# Binder design around an isoleucine of a TnsA-like endonuclease

An isoleucine near the start of a helix is the landmark of this site on the TnsA-like heteromeric transposase endonuclease subunit from Streptomyces. Several side chains of the starting design, a 63-residue minibinder with three helices, converge on it. All the structures and binding effects described here come from prediction rather than experiment.

Target sequence: MGGASVHLRQVDVRFVGPDGVMVQRPWRSAVGGLCLMECPMVRSFPLRRGRRLAPGWWWSATTSHLVGYGSAAMRDAVMMLDQDPQVTGMVSRPVELVWEEGGRTVTHAPDLAVALVDGSIHLVDCPGSSGPSARLASRARVASLCAQDVGWEHRFADAADPVALANGRWLSVYRHPRCSAGIPAARLREAFASPIALFEGALRLGDPIATLPAVYHGLWHGLLSMAWDHVLSEETPVVAVPARRRREGARR

Starting binder: MTREEFYRNLEKSFQNFKAALEDDGMNLSIEESYERFKESFSLDKRPGYPGLFERLRREVFGE

The predicted pose of the binder on its target:
């Protein structure tokens, strides 16, 4: 079970309702009515002097909305989630949990809420590469208790493979719809029908100044496949992911 | 391909790239945006191997 001496009945949730008003209610009273994916951030991420990489905004190709992040580790997690085909939604800090320990108010706002294709919800905290601090781990146990109560899951973002992160950062600008450059998915699939070097496929499509952006876009969105654990190069083998079989609904 | 076609394709691709950076809330200078754009076409970093832009420029301009 979750948090050491904290009982679920002692935990409130703070969130911004649809009318823009901050609400604090007992977790069990409020959670059934939350439209979690529509909750704005309960608190912005603080700016710190001398920090250049965070906080910031990530435009999500999954949701077409901005997702705030407060650290480089959180940015990397948001990037990998936005690329992940199992993810259908994500929002940063949609709720803050509030409880008491030893007469002191303690709070925790999980970094992200993530919706998956199977309908499950994950509350996600994004520690750095050394893992969660004791303070974060303690507060995360309360978040886990709350999540489990309603059939959700709390987890820490996994440490991503550094090569996959580098490839993701390389491709990430090209996730934007404008970077598909008007090249239809069917043409991408034809050019890469059998495994072929990335640059050779781009040449089959036309002038690489125009077609490499479309290839990168296809790789980001899973229309094209490669080994993400090897550094991208012109020679990277790329192959199209087969179109859905007959009678499939539109899902990507 | 002609010189005119090369620069037309380059301009279109760069403007799309720059607009995508702006969608992320990045307000980089045109120079910084262009350097990042050029880097996205420089997949092979082997010593002595010219980047894609240099190869295409040589093909188009006969250098």
């Amino acid at each position: 079970m979750g948090g050491a001496s904290v009982h679920l009945r002692q935990v409130d949730v703070r969130f911004v309702g649809p009318d823009g008003v901050m609400v604090q209610r007992p977790w069990r009273s409020a959670v059934g009515g939350l439209c979690l994916m529509e909750c704005p951030m309960v608190r912005s991420f603080p700016l710190r002097r001398g920090r250049r990489l965070a906080p910031g905004w990530w435009w999500s190709a999954t949701t077409s909305h901005l997702v705030g992040y407060g650290s480089a580790a959180m940015r990397d997690a948001v990037m990998m989630l936005d690329q992940d085909p199992q993810v259908t939604g994500m929002v940063s800090r949609p709720v803050e949990l509030v409880w008491e320990e030893g007469g002191r108010t303690v709070t925790h706002a999980p970094d992200l809420a993530v919706a998956l294709v199977d309908g499950s919800i994950h509350l996600v905290d994004c520690p750095g590469s050394s893992g969660p601090s004791a303070r974060l781990a303690s507060r995360a146990r309360v978040a886990s208790l709350c999540a489990q109560d309603v059939g959700w899951e709390h987890r820490f973002a996994d440490a991503a493979d550094p090569v996959a992160l580098a490839n993701g950062r390389w491709l990430s600008v090209y996730r934007h719809p404008r970077c598909s450059a008007g090249i239809p998915a069917a043409r991408l699939r034809e050019a890469f029908a059998s495994p072929i070097a990335l640059f050779e496929g781009a040449l089959r499509l036309g002038d690489p100044i125009a077609t490499l952006p479309a290839v990168y876009h296809g790789l980001w969105h899973g229309l094209l496949s490669m080994a993400w654990d090897h550094v991208l190069s012109e020679e990277t083998p790329v192959v199209a992911v087969p179109a859905r079989r007959r009678r499939e609904g539109a899902r990507r | 391909m002609t010189r005119e076609e090369f620069y037309r394709n380059l301009e279109k691709s760069f403007q799309n790239f720059k607009a995508a950076l702006e969608d992320d809330g990045m307000n980089l200078s045109i120079e910084e945006s262009y350097e990042r754009f050029k880097e996205s076409f420089s997949l092979d970093k082997r010593p002595g191997y010219p980047g894609l832009f240099e190869r295409l420029r040589r093909e188009v301009f006969g250098e």

That isoleucine is the target's Ile209. The binder's first helix runs from it, past the target's Val173 and Tyr174, to a polar edge around Arg175, His176 and Arg178. Each mutant alters the binder and is compared with the working design, the best one so far.

## The polar edge

The first mutant is D24G+L52G. The binder's Asp24 hydrogen-bonds to the backbone of target Trp59 and forms a salt bridge with Arg175, while its Leu52 rests against target Phe199. The pair is predicted to be very harmful. No reliable pose emerges, perhaps because glycine both removes these side chains and loosens helices.

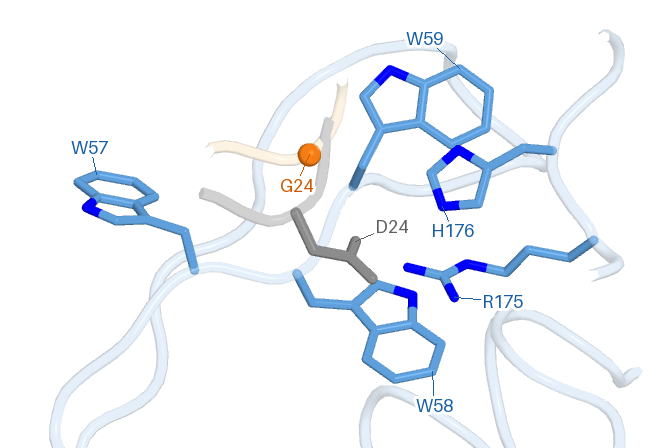
D24G near target Trp59 and Arg175, overlaid on the earlier pose, with the old side chain gray, the new one orange and target residues blue. Only one of the repeated predictions is pictured each time, with dashes for its possible hydrogen bonds; the text goes by what most predictions agree on, which may be fewer bonds.

A19Q+D24Q replaces the same aspartate along with Ala19, which touches target Arg178. The modelled interface deteriorates severely, and the binder's placement becomes uncertain. Glutamine can hydrogen-bond but has no charge to offer target Arg175, though either change could be responsible.

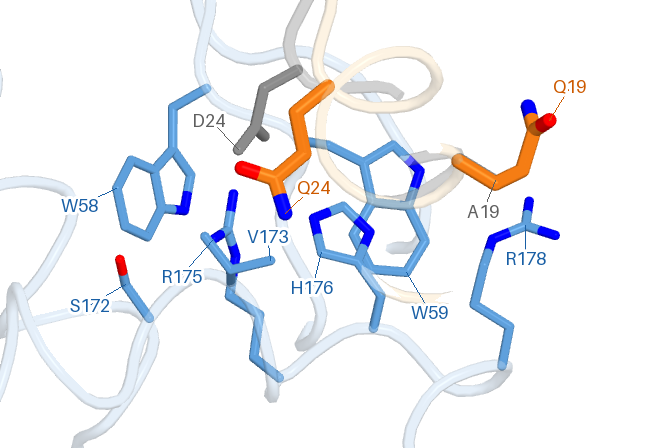
A19Q and D24Q overlaid on the earlier pose, near target Trp59, Arg175 and Arg178.

## The central patch and its flanks

F17Y adds a hydroxyl to a ring lying against target Val173 and Tyr174. This is predicted to strengthen binding greatly, and the mutant becomes the working design. Tyr17 touches the same residues, so the contacts do not explain the gain, although a hydroxyl may suit a partly exposed ring.

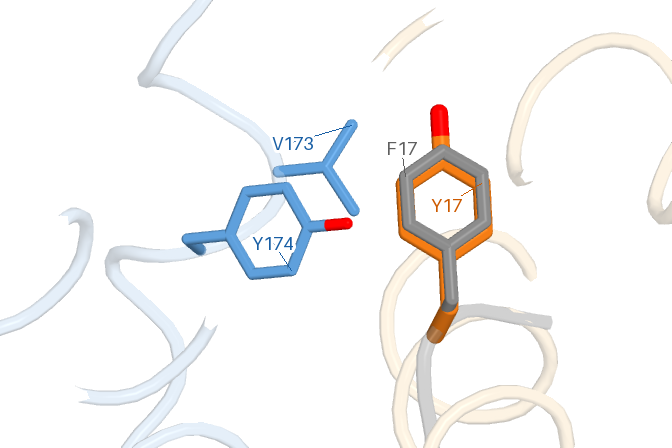
F17Y beside target Val173 and Tyr174.

In N9A+S13V+Y17F, that ring reverts and the binder gives up Asn9 and Ser13, which hydrogen-bond to target Asp207 and the Ile209 backbone, respectively. The modelled interaction gets much weaker. The binder docks differently, with Ala9 on target Ile209, Val13 on Trp170 and Phe17 on Val173 alone. The reversion could account for much of the loss.

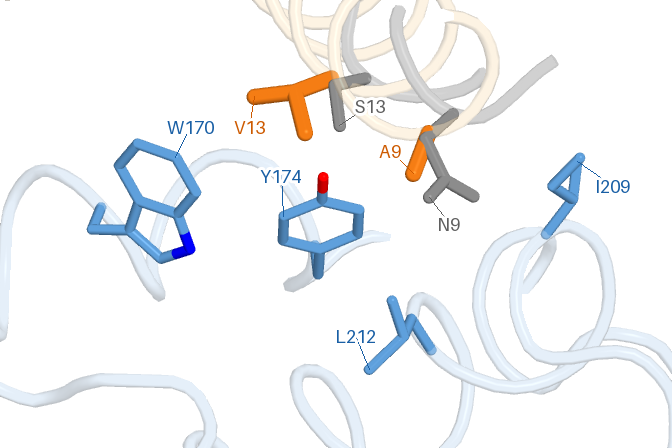
N9A and S13V near target Trp170 and Ile209, with the old binder overlaid on the new pose.

D23M+L56N acts at both ends of the site. Asp23 hydrogen-bonds to target His176 and pairs with Arg178, while Leu56 touches target Phe199, Pro208 and Ile209. The combination is predicted to be harmless but no better, so it is not kept. Met23 lies against target Trp59 and His176, and Asn56 hydrogen-bonds to Asp207. Either the old contacts matter little or the new ones compensate.

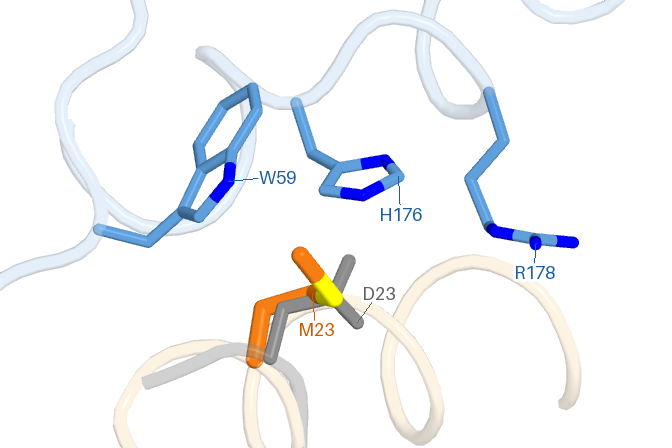
D23M among target Trp59, His176 and Arg178.

Y17F+F37V+L56E combines the reversion with changes to Phe37, which grazes target Tyr174, and to Leu56 by target Ile209. The prediction is a strongly destabilized complex, with no dependable pose. A glutamate near target Asp207 might be repelled, but the reversion clouds that reading.

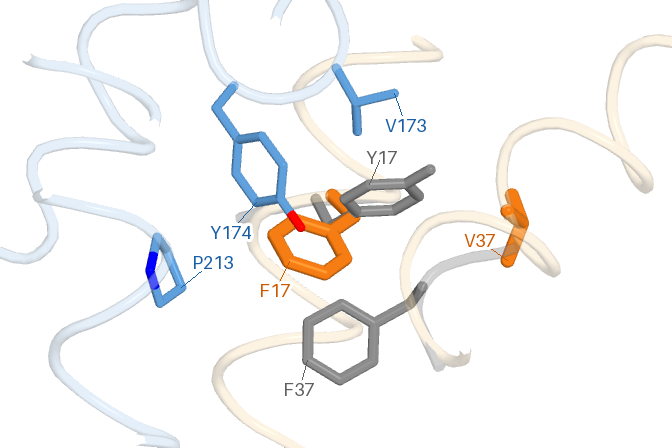
Y17F and F37V near target Val173, Tyr174 and Pro213.

Next, S13D+L52I replaces the serine bonded to the target's Ile209 backbone and the leucine on its Phe199. Predicted binding weakens sharply, and the binder finds no convincing position. A carboxylate may fit poorly against Ile209, and a β-branched isoleucine may disturb the binder's third helix.

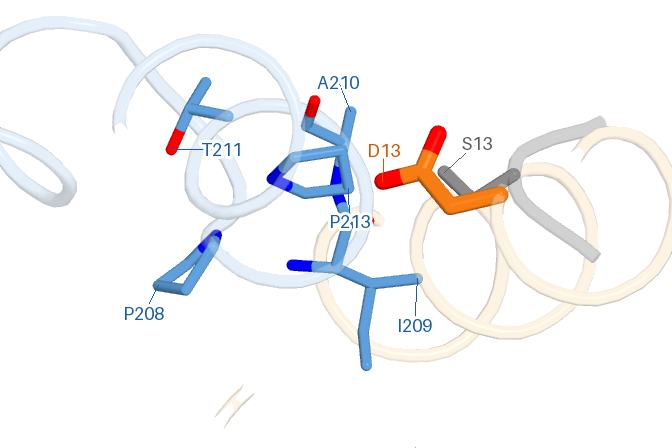
S13D overlaid on the earlier pose, near target Pro208, Ile209 and Ala210.

N9R+Y17F pairs the reversion with a change to Asn9, which touches target Asp207, Ile209 and Ala210. The modelled interface deteriorates badly. Arg9 makes a salt bridge with target Asp207 but leaves the other neighbors, and the new charge pair evidently cannot rescue a binder lacking Tyr17.

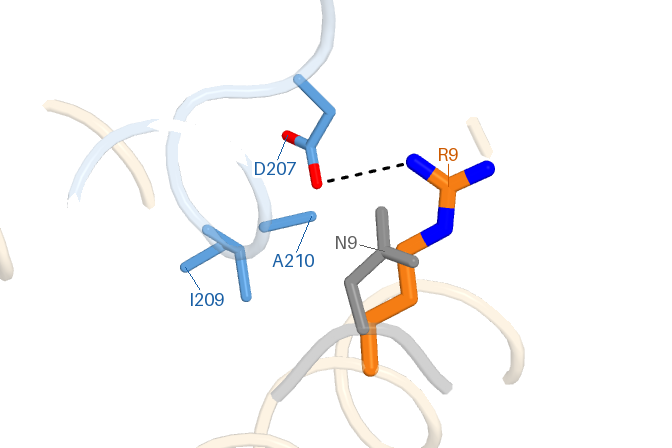
N9R beside target Asp207, Ile209 and Ala210.

## Around target His176 and Trp170

A20S+S42R changes Ala20, which sits against target His176, and Ser42, which only brushes target Trp170. The pair is predicted to be helpful and joins the working design. Ser20 stays on His176 and adds a hydrogen bond to target Arg178, while Arg42 remains peripheral. That bond is a plausible source of the gain, though neither change is tried alone.

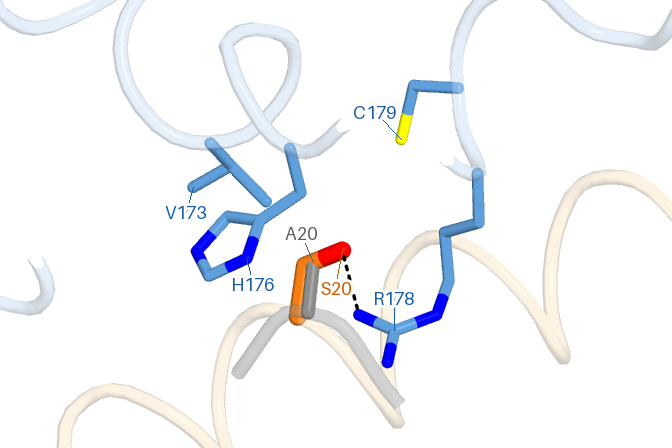
A20S near target Val173, His176 and Arg178.

In E39R+F41M, Glu39 hardly reaches target Trp170, whereas Phe41 sits on target Ile209, Leu212 and Pro213. The modelled interaction gets stronger, and both changes are carried forward. Met41 covers the same hydrophobic patch, Arg39 has no lasting partner on the target, and the binder's Asp24 gains a hydrogen bond to target His176. A flexible methionine may fit the patch better, but the charge reversal could also contribute.

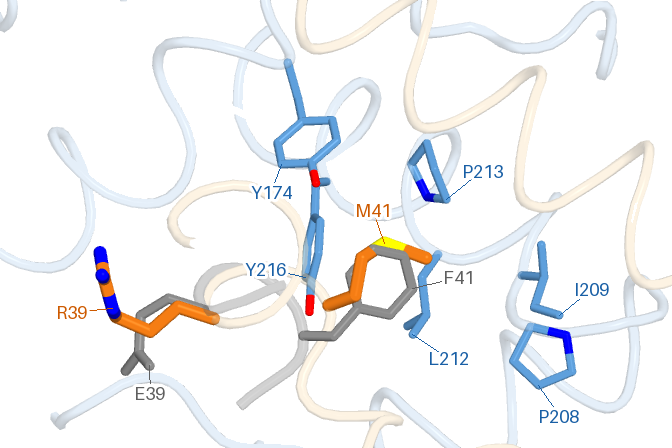
E39R and F41M, with target Ile209, Leu212, Pro213 and Tyr216.

A19P+D24A replaces the alanine on target Arg178 and the aspartate that now engages target Arg175 and His176. It is predicted to destabilize the complex severely, leaving no trustworthy pose. Proline probably distorts the first helix, and alanine cannot make the salt bridge.

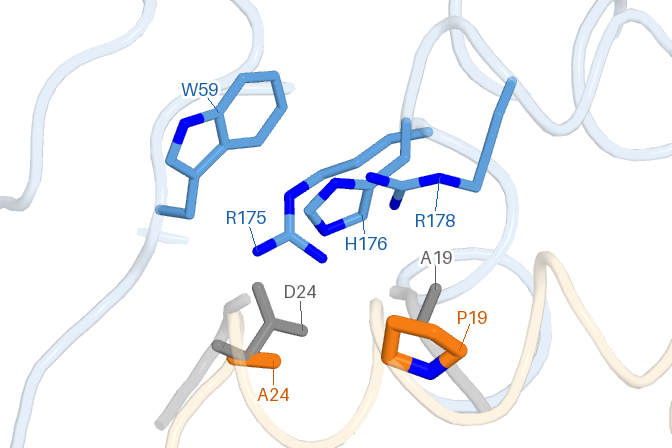
A19P and D24A overlaid on the earlier pose, near target Arg175, His176 and Arg178.

## The first helix and the loop after the second

F6H+L10F+R46E alters Phe6 on target Asp207, Leu10 on target Ile209, and Arg46, which touches target Phe199 and pairs with Glu234. The modelled interface deteriorates. His6 hydrogen-bonds to Asp207, Phe10 stays on Ile209 and Glu46 still reaches Phe199. The salt bridge is gone, however, which may explain the loss.

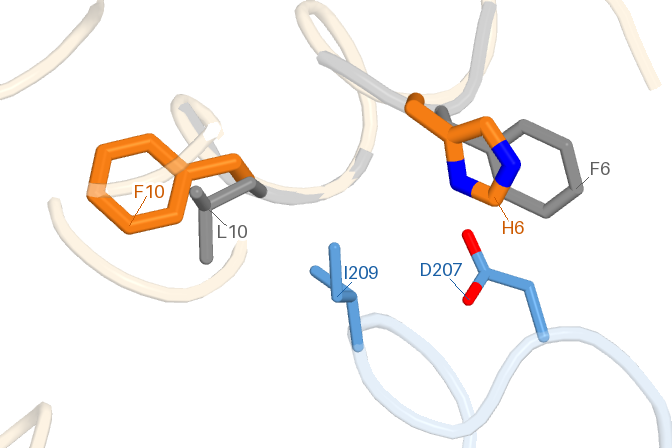
F6H and L10F beside target Asp207 and Ile209.

N16M+R46A removes the same arginine together with Asn16, a neighbor of target Arg178. This is predicted to weaken binding greatly. Met16 spreads across target Arg178, Cys179 and Ala181, but Ala46 cannot pair with Glu234, and the binder's Leu21 leaves target Val173. The methionine's wider reach apparently does not make up for these losses.

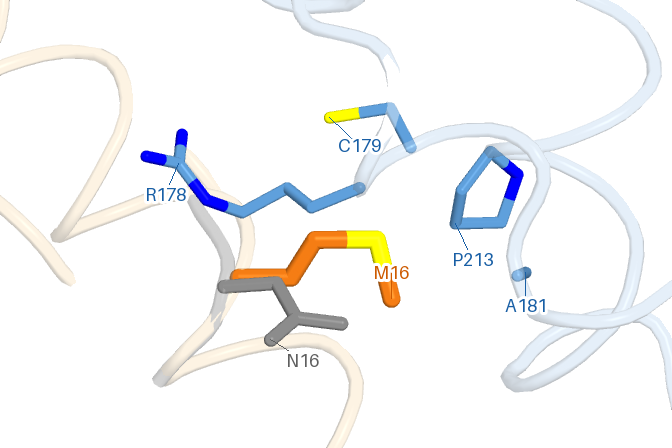
N16M against target Arg178, Cys179 and Ala181.

S40L+R46Y changes Arg46 alongside Ser40, which hydrogen-bonds to target Tyr174 and makes backbone hydrogen bonds with Trp170 and Tyr216. The modelled interaction gets far weaker. The binder shifts, Leu40 only skims target Arg169 and Val173, Tyr46 has no steady partner, and binder Tyr17 loses target Tyr174. Leucine is probably too bulky for the serine's polar niche, though losing the arginine may also count.

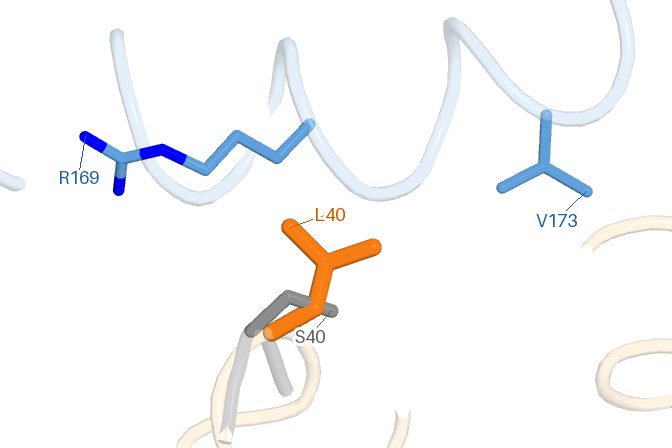
S40L near target Arg169 and Val173, with the old binder overlaid on the new pose.

## The two ends of the first helix

F6L+N9I+N27Y replaces Phe6 on target Asp207, Asn9, now only loosely touching target Asp207 and Ile209, and Asn27, which has no steady target contact. The mutant is predicted to stabilize the complex and becomes the working design. Leu6 reaches Ile209 as well as Asp207, Ile9 covers Ile209 and Ala210, and Tyr27 stays out of the interface. The binder's Ser20 also moves from target His176 to the Val173 backbone. Fuller burial of Ile209 is a likely benefit, although no change is isolated.

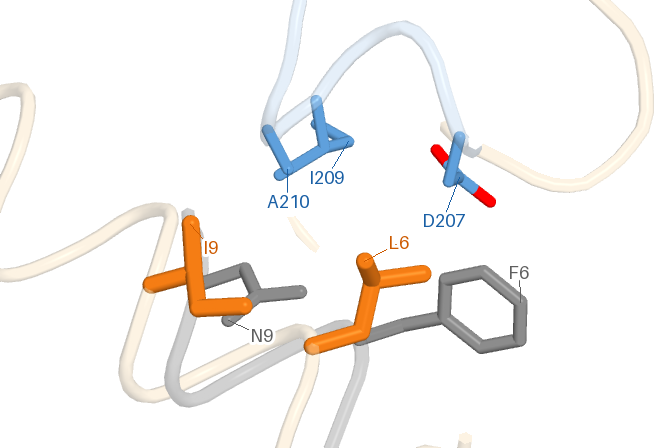
F6L and N9I around target Asp207, Ile209 and Ala210.

L6A+D24P trims that new leucine and replaces the aspartate bound to target Trp59 and Arg175. The predicted effect is very harmful, and no pose can be assigned with confidence. Alanine would cover less of target Ile209, while proline removes the charge and constrains the end of the helix.

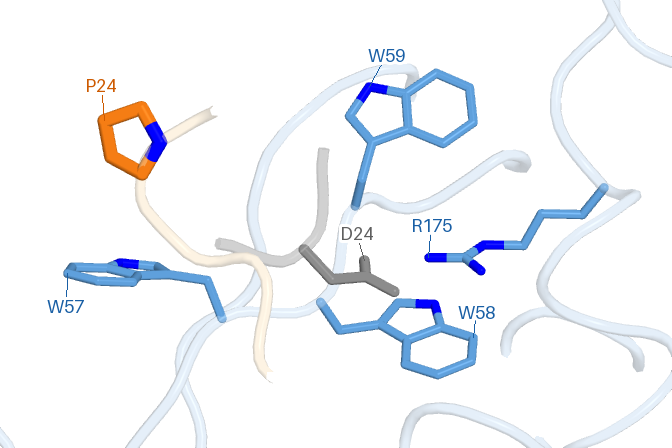
D24P overlaid on the earlier pose, near target Trp59 and Arg175.

## The assembled interface

The best design overall carries F6L+N9I+F17Y+A20S+N27Y+E39R+F41M+S42R. It is predicted to bind far more strongly than the starting binder, with a confidently modelled interface.

Final binder: MTREELYRILEKSFQNYKASLEDDGMYLSIEESYERFKRSMRLDKRPGYPGLFERLRREVFGE

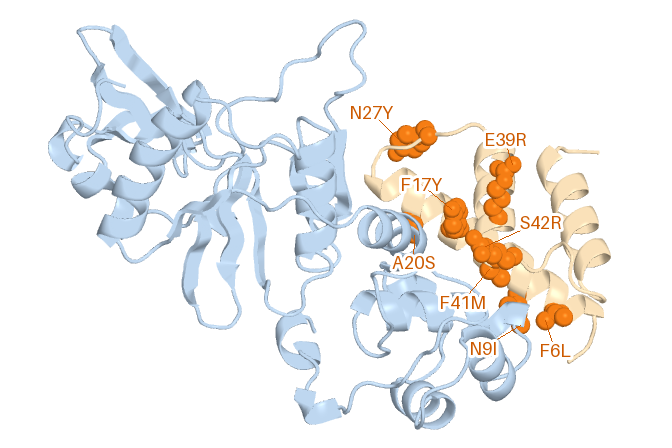
The final complex, with the target pale blue, the binder pale orange and side chains that differ from the start as orange spheres.

## What the target wants

The predictions favor hydrophobic cover for target Ile209, supplied by the binder's Leu6, Ile9, Leu10, Met41, Leu43 and Phe53. They favor tyrosine over phenylalanine at binder position 17, against target Val173 and Tyr174, the only preference shown by a single change. Small polar side chains suit the binder's positions 20 and 40, where serines hydrogen-bond to target Arg178 and Tyr174, respectively.

The models also favor keeping binder Asp24 opposite target Arg175 and the Trp59 backbone, and binder Arg46 opposite target Glu234. Every mutant replacing either fares worse, though always with other changes present. The binder's positions 23 and 56 appear more tolerant. On the same shared evidence, the predictions argue against glycine or proline in the binder's helices, a negative charge at its position 13 and bulk at its position 40.